# Side-chain preferences at a nanobody interface with holo-[acyl-carrier-protein] synthase

A helical arginine, met by two tyrosines, a phenylalanine and a leucine of the starting nanobody, is the most distinctive residue of this site. The target is holo-[acyl-carrier-protein] synthase from the Terrabacteria group. Every structure and binding outcome described here is computed, not measured.

Target sequence: MIKGIGLDIVEINRLAHVLSRQPRLPERILTLNEQDIFHALSEKRQLEFLAGRFAAKEAFAKAYGTGIGRHLSFHDIEIQKDEHGKPFIKSEKTKDDQVHVSITHTKEYAAAQVLIERLSS

Starting nanobody (VHH): EVQLVESGGGVVQPGGSLRLSCAASGFTDDGYQMYWYRQAAGIERELIASISSDGYAEYVDSVKGRFTISRDNSENTMYLQMNSLRAEDTGLYYCAAYEYIGFFFKLYWGQGTLVTVSS

Modelled complex:
């Protein structure tokens, strides 16, 4: 049974402007494991990575139903990759659910979709 | 007005322990993420630990296993238990938090509390 669906689209240039004014933005959005990956990337790839993770976490928050804030922080949500490079979400908030994520980007935008479904018998 | 006030710093010998506190006030709810940063002389402030709204803790490798971050949302207070302290842990320790309002992050810093590890 589907518990929620979320979609988010982020303009990369808008995120770049926020980053220029708030240089610690990656620390606010990314878990420590994600920050390690981020810091190993080139500057161009860093911005794409940050935008994709931001979109994915916003989409997760929409699917979860609370948005980021009251009971859900950015660091409650970690995007990892499997052996094939497919993204998946790890969160204590959905440890009993099946969570699906897809992330894509163009030169100008990052987008993500999240589906949370309850495992039932 | 959001305020963060650190306490608990002091002088301690190598191998010793300290517990830092960060009292937060002025937030509209308890959904904010909190952090501990450390600044040694001549070095930029570095993130050392964070704790999410539901208490999920993360640590950088240099403090993992020695430091424990926790929070008490009923008292709006975050703690950093520092064990097995080393000389390189000497520095000014800051707590930080932010409010997230749509695409905006409003970051708040405490004034810092000094930790000195010396024999």
């Amino acid at each position: 049974m589907i518990k929620g669906i979320g979609l988010d689209i982020v303009e990369i240039n808008r995120l770049a402007h926020v980053l220029s004014r708030q240089p610690r933005l990656p620390e606010r959005i990314l878990t420590l494991n994600e920050q390690d990956i981020f810091h190993a990337l080139s500057e161009k790839r860093q911005l794409e990575f940050l935008a994709g993770r931001f979109a994915a976490k916003e989409a997760f928050a929409k699917a979860y139903g609370t948005g980021i804030g009251r009971h859900l922080s950015f660091h409650d949500i970690e995007i990892q990759k499997d052996e094939h490079g497919k993204p998946f979400i790890k969160s204590e908030k959905t440890k009993d659910d099946q969570v699906h994520v897809s992330i894509t980007h163009t030169k100008e935008y990052a987008a993500a979709q999240v589906l949370i479904e309850r495992l039932s018998s | 007005e959001v305020q963060l006030v650190e306490s608990g710093g002091g002088v301690v010998q190598p191998g010793g322990s300290l517990r830092l506190s960060c009292a937060a006030s002025g937030f509209t709810d308890d959904g904010y993420q909190m952090y501990w940063y450390r600044q040694a002389a001549g070095i930029e402030r570095e993130l050392i630990a964070s704790i999410s709204s539901d208490g999920y803790a993360e640590y950088v490798d240099s403090v993992k296993g020695r430091f424990t971050i926790s929070r008490d949302n009923s008292e709006n207070t975050m703690y950093l238990q520092m064990n097995s302290l080393r000389a390189e842990d000497t520095g000014l320790y800051y707590c930080a938090a932010y409010e997230y309002i749509g695409f905006f992050f409003k970051l708040y810093w405490g004034q810092g509390t000094l930790v000195t590890v010396s024999s």

Numbering is sequential along each chain and follows no antibody scheme. The arginine is target R28, and nearby the binder's CDR3 covers a hydrophobic surface that includes target L25, I29, F54 and F74. CDR1 and CDR2 meet a polar stretch at target S73, H75 and D76. Each mutant is made from, and compared with, the parent sequence, meaning the best design up to that point.

## The polar stretch and the aromatic contacts of CDR3

S52R, in CDR2, is predicted to weaken binding greatly. The original serine hydrogen-bonds to target D76. Arginine could in principle pair with that aspartate, but the mutant cannot be placed reliably on the target. A plausible inference is that so long a side chain does not fit where a small hydroxyl already reaches its partner.

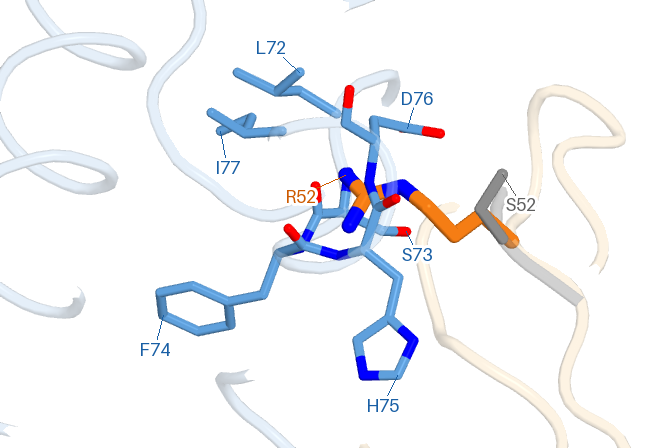
Binder S52R is overlaid on the parent pose near target S73, H75 and D76, with the old side chain gray, the new one orange and target residues blue. In every panel, a dashed line is a polar contact in that particular model; a bond that most other predictions lack is treated as absent in the text.

With Q33L and Y35D in CDR1 and D54N in CDR2, the modelled interface deteriorates severely. In the parent sequence, binder Q33 hydrogen-bonds to target H75, binder Y35 bonds to the backbone of target E27 and lies against R28, and binder D54 forms a salt bridge with target K93. The substitutions remove an amide, a ring and a charge, respectively. No dependable complex emerges, and their effects cannot be separated.

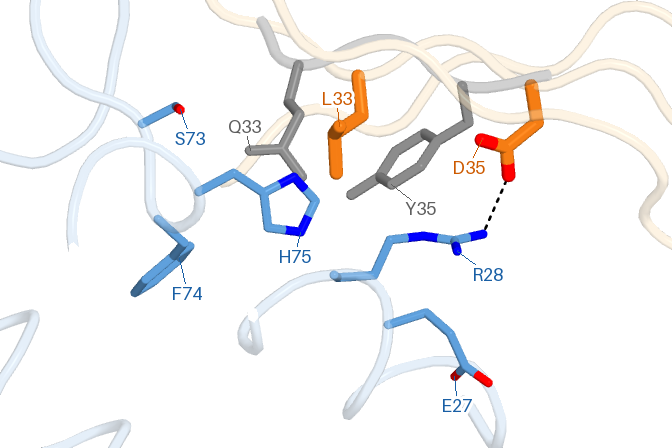
Binder Q33L and Y35D are shown with target E27, R28, S73 and H75.

The mutant combining Q33P (CDR1), Y56F (CDR2) and F105V (CDR3) is far less likely to bind, by the model. Binder Y56 only grazes target H75 and D76, whereas binder F105 rests among target L25, R28, I29 and F74. The new pose is uncertain. Valine may cover too little of that surface, and proline cannot reproduce the glutamine's hydrogen bonds to target H75, but neither is tested alone.

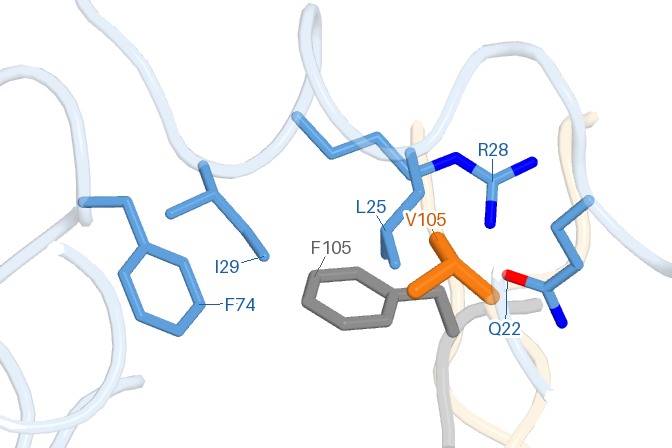
Binder F105V is overlaid on the parent pose beside target L25, R28, I29 and F74.

E58Q, in the binder's CDR2, gives a large predicted loss. The glutamate lies against target T31 and L32 and hydrogen-bonds to the L32 backbone and to H75, while sitting near the like charge of target E78. Glutamine keeps the length and should ease that repulsion, yet the mutant has no well-defined pose. The contacts do not explain this result.

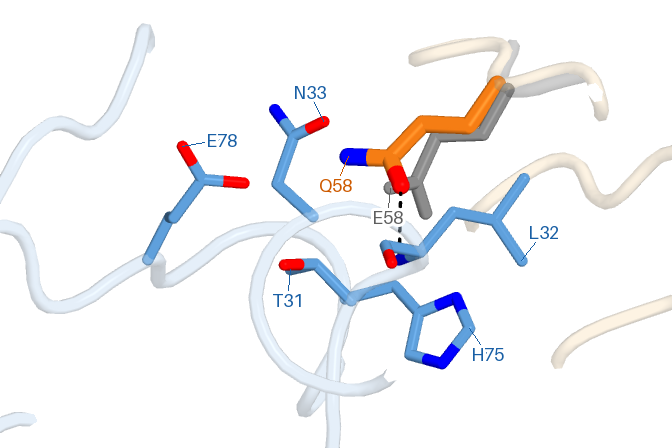
Binder E58Q is shown with target T31, L32, H75 and E78.

The CDR3 mutant Y100F is predicted to bind much worse. Binder Y100 sets its ring against target F54, E58, I68 and F74 and hydrogen-bonds to that glutamate. Phenylalanine lacks only the hydroxyl, so although its contacts are unresolved, the result suggests that this hydrogen bond helps to anchor the loop.

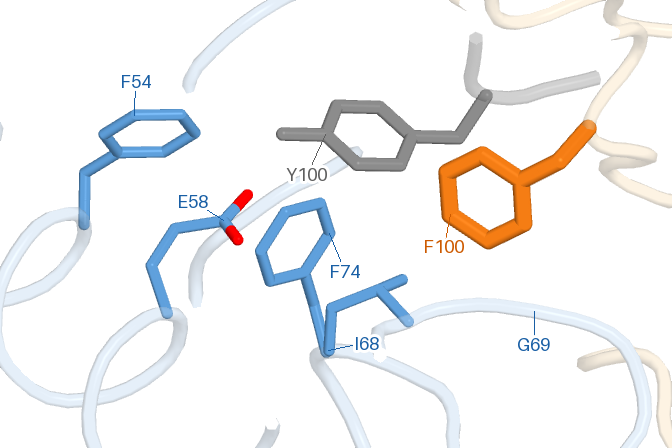
Binder Y100F is shown among target F54, E58, I68 and F74.

Together, Y35W (CDR1), S50G (CDR2) and F103W (CDR3) bring a steep predicted loss. In the parent sequence, binder Y35 meets target E27 and R28, binder S50 brushes target H75, and binder F103 lies against target R14, L15, V18 and F54. The tryptophans may be too bulky, or glycine may loosen CDR2. With the changes combined and no trustworthy pose, the cause stays open.

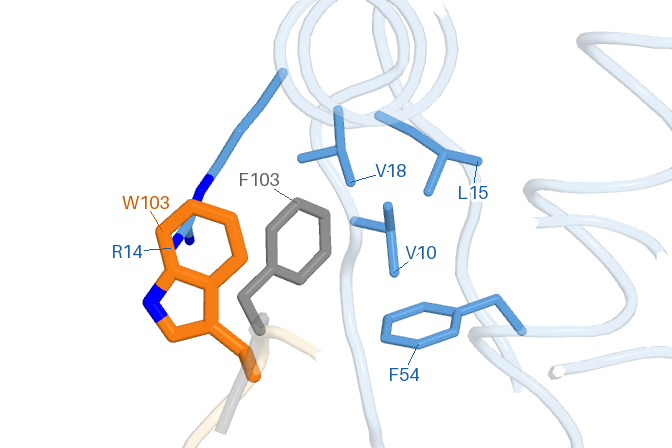
Binder F103W is overlaid on the parent pose near target R14, L15, V18 and F54.

Binder E58D makes the nanobody much less likely to bind, by the model. Aspartate keeps the charge but is one methylene shorter, and it may fail to reach the target L32 backbone and H75 as glutamate does. This remains an inference, since the mutant's placement is unreliable. The starting design is still the parent sequence.

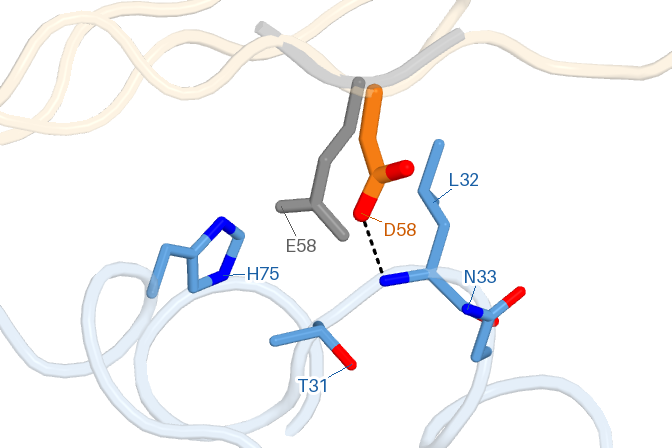
Binder E58D is shown with target T31, L32, N33 and H75.

## The surroundings of target R28 and H75

With E58Q in CDR2 and Y98F and L107F in CDR3, the modelled interface improves greatly. Binder Y98 and L107 each lay against target R28. F98 keeps that contact and adds target I29 and F74, while F107 extends to target Q22 and L25. Binder Q58 stays beside target T31 and L32 and hydrogen-bonds to the backbones of L32 and H75, with no like charge facing target E78.

Elsewhere, binder D30 gains a salt bridge with target R70, binder S53 bonds to the R70 backbone, and framework Y37 comes against target R28. Binder D54 and F105 lose their close packing with target K93 and F74, respectively. Phenyl rings plausibly suit the arginine and its hydrophobic neighbours, but neither CDR3 substitution is isolated. Because E58Q alone is a large predicted loss, the gain appears to need at least one of them. All three substitutions enter the parent sequence.

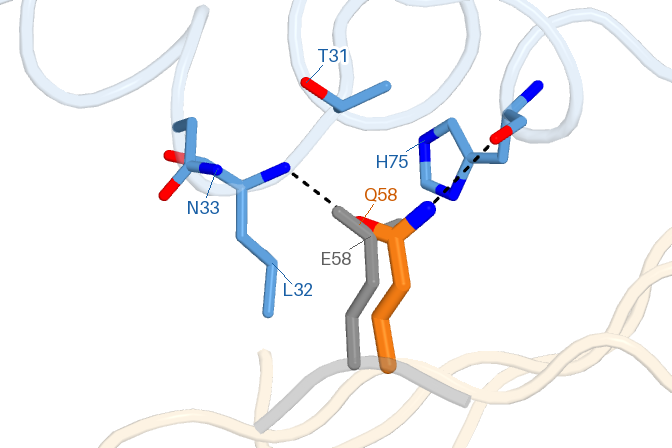
Binder E58Q is shown beside target T31, L32, N33 and H75.

S52T, in CDR2, is predicted to strengthen binding. Threonine retains the serine's hydrogen bond to target D76 and adds close contact with target S73, H75 and D76. Its extra methyl group probably fills a small space that cannot accommodate arginine. T52 is carried forward in the parent sequence.

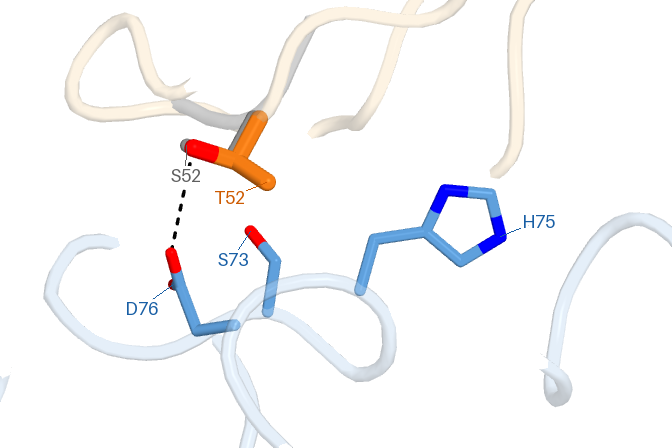
Binder S52T is shown with target S73, H75 and D76.

A mutant carrying T52N in CDR2 with A97D and Y100K in CDR3 is predicted to bind far worse. Asparagine alters the compact fit at target D76, and aspartate puts a charge where binder A97 only skims target R28. Lysine might pair with target E58, but it offers no ring to target F54, I68 and F74. The pose is unresolved, and any of these changes could contribute.

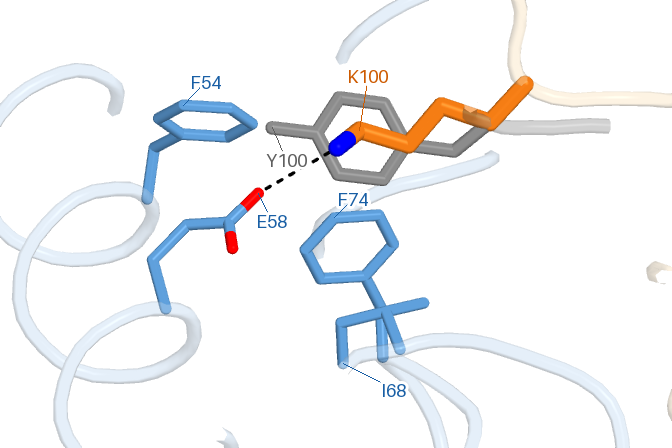
Binder Y100K is shown among target F54, E58, I68 and F74.

Q33V and Y35S in CDR1, combined with Q58N in CDR2, produce a large predicted loss. In the current parent sequence, binder Q33 hydrogen-bonds to the backbones of target R28 and H75, binder Q58 to those of target L32 and H75, and binder Y35 leans on target R28. Each replacement is shorter, so lost reach is a reasonable reading, though there is no reliable structure to confirm it.

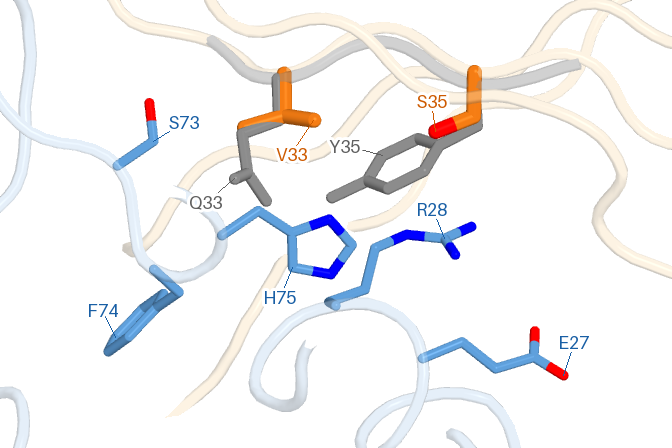
Binder Q33V and Y35S are overlaid on the parent pose near target E27, R28 and H75.

The modelled interface deteriorates sharply with F107K, in CDR3. The phenylalanine spans target Q22, L25 and R28, whereas the lysine mutant finds no settled position. Lysine removes the ring and brings a positive charge toward target R28, and either change could be responsible.

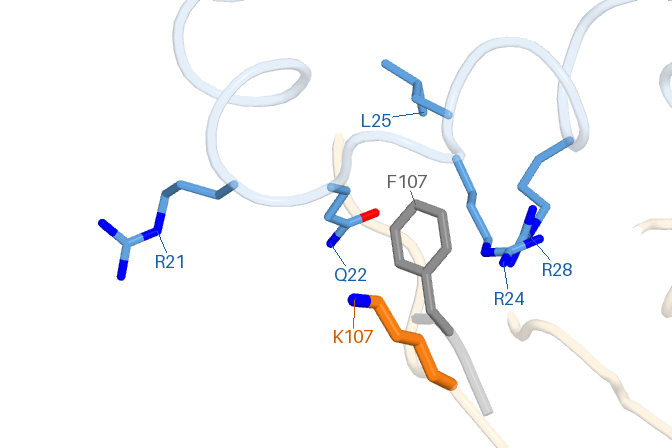
Binder F107K is shown with target Q22, R24, L25 and R28.

## The target R70 loop and the CDR2 and CDR3 surfaces

G31D, in CDR1, is predicted to weaken binding substantially. The glycine makes only glancing contact with target G69 and R70, and the mutant's contacts are uncertain, so direct interactions explain little. The position may lack room for a side chain or need glycine's backbone freedom. Another acid beside binder D29 and D30 could also disturb the loop.

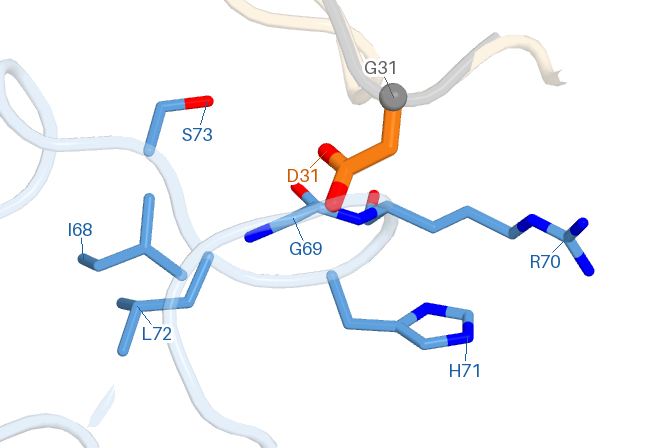
Binder G31D is overlaid on the parent pose beside target G69, R70 and H71.

T52K and Q58F in CDR2, together with F107N in CDR3, leave the nanobody far less likely to bind, by the model. Lysine is much longer than the threonine at target D76. Phenylalanine cannot make the glutamine's side-chain hydrogen bonds to target L32 and H75, and asparagine offers little nonpolar surface to target L25 and R28. No credible pose results, and no single substitution can be blamed.

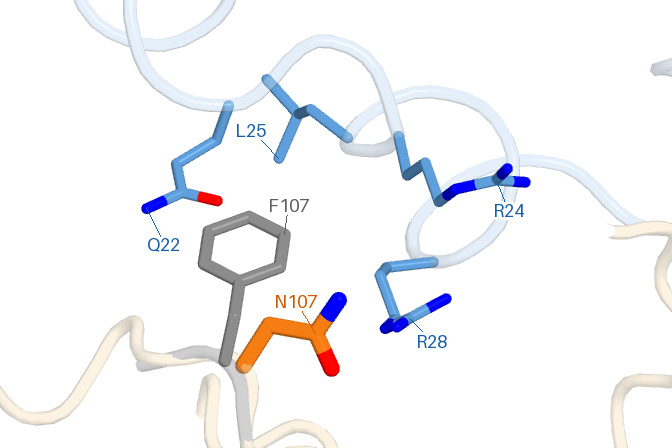
Binder F107N is overlaid on the parent pose near target Q22, L25 and R28.

T52R in CDR2, with A97S and Y100D in CDR3, gives a severe predicted loss. Arginine again replaces a small residue at target D76, while serine changes a marginal contact with target R28. Aspartate removes the tyrosine ring and would face the like charge of target E58. The mutant cannot be positioned with confidence, but the outcome agrees with the earlier single mutants S52R and Y100F.

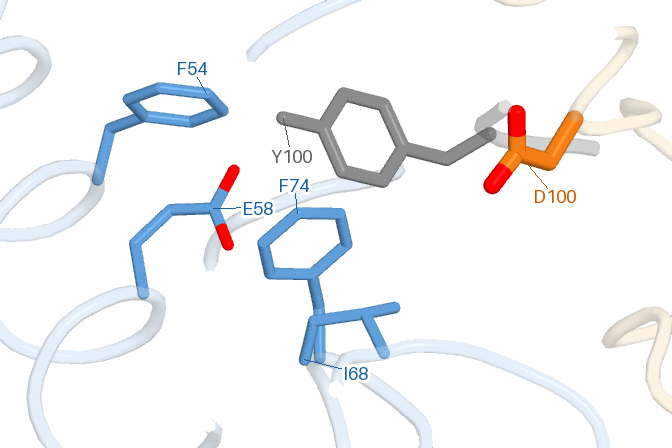
Binder Y100D is overlaid on the parent pose among target F54, E58, I68 and F74.

The CDR3 mutant F98L is predicted to bind much worse. Binder F98 bridges target R28, I29 and F74, whereas the leucine's contacts cannot be assigned. Since leucine is also hydrophobic, the size or flat shape of a ring seems to matter here.

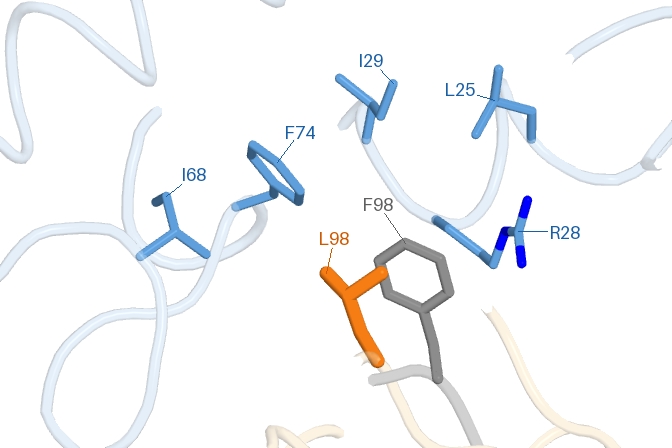
Binder F98L is shown with target L25, R28, I29 and F74.

## The interface as a whole

The best design carries S52T, E58Q, Y98F and L107F. It is predicted to bind far better than the starting nanobody, and its interface is modelled with confidence.

Final nanobody: EVQLVESGGGVVQPGGSLRLSCAASGFTDDGYQMYWYRQAAGIERELIASITSDGYAQYVDSVKGRFTISRDNSENTMYLQMNSLRAEDTGLYYCAAFEYIGFFFKFYWGQGTLVTVSS

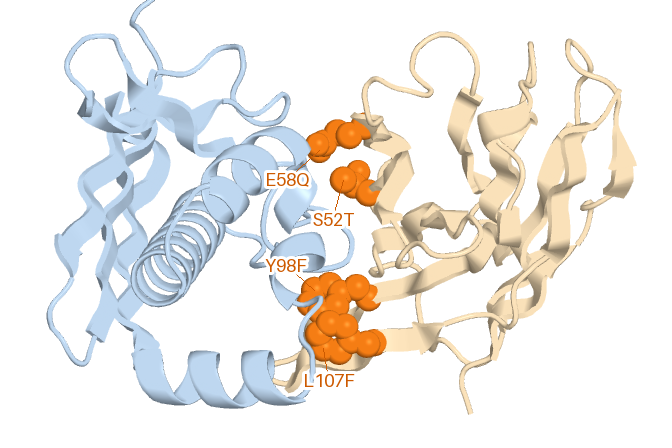
The final complex is shown with the target pale blue, the binder pale orange and the side chains that differ from the start as orange spheres.

The predictions favor an aromatic CDR3. Phenylalanines at binder positions 98 and 107 cover target R28 and its hydrophobic neighbours, supported by binder Y35 and Y37. Position 100 calls for tyrosine, with its ring against target F54, I68 and F74 and its hydroxyl bonded to target E58. Binder F103 and F105 cover the adjoining surface around target L15, V18 and F54, although neither is varied alone.

At the polar stretch, the predictions favor a small hydroxyl-bearing residue at binder position 52, with threonine ahead of serine. Glutamines at binder positions 33 and 58 reach the target backbone, but Q33 is never varied alone, and Q58 is favored only in the company of F98 and F107. Binder D30 and D54 supply acidic partners for target R70 and K93.

By the model, the binder substitutions to avoid are a long basic residue at 52, aspartate at 31, a shortened side chain at 58, lysine at 107, and loss of either the ring at 98 or the hydroxyl at 100.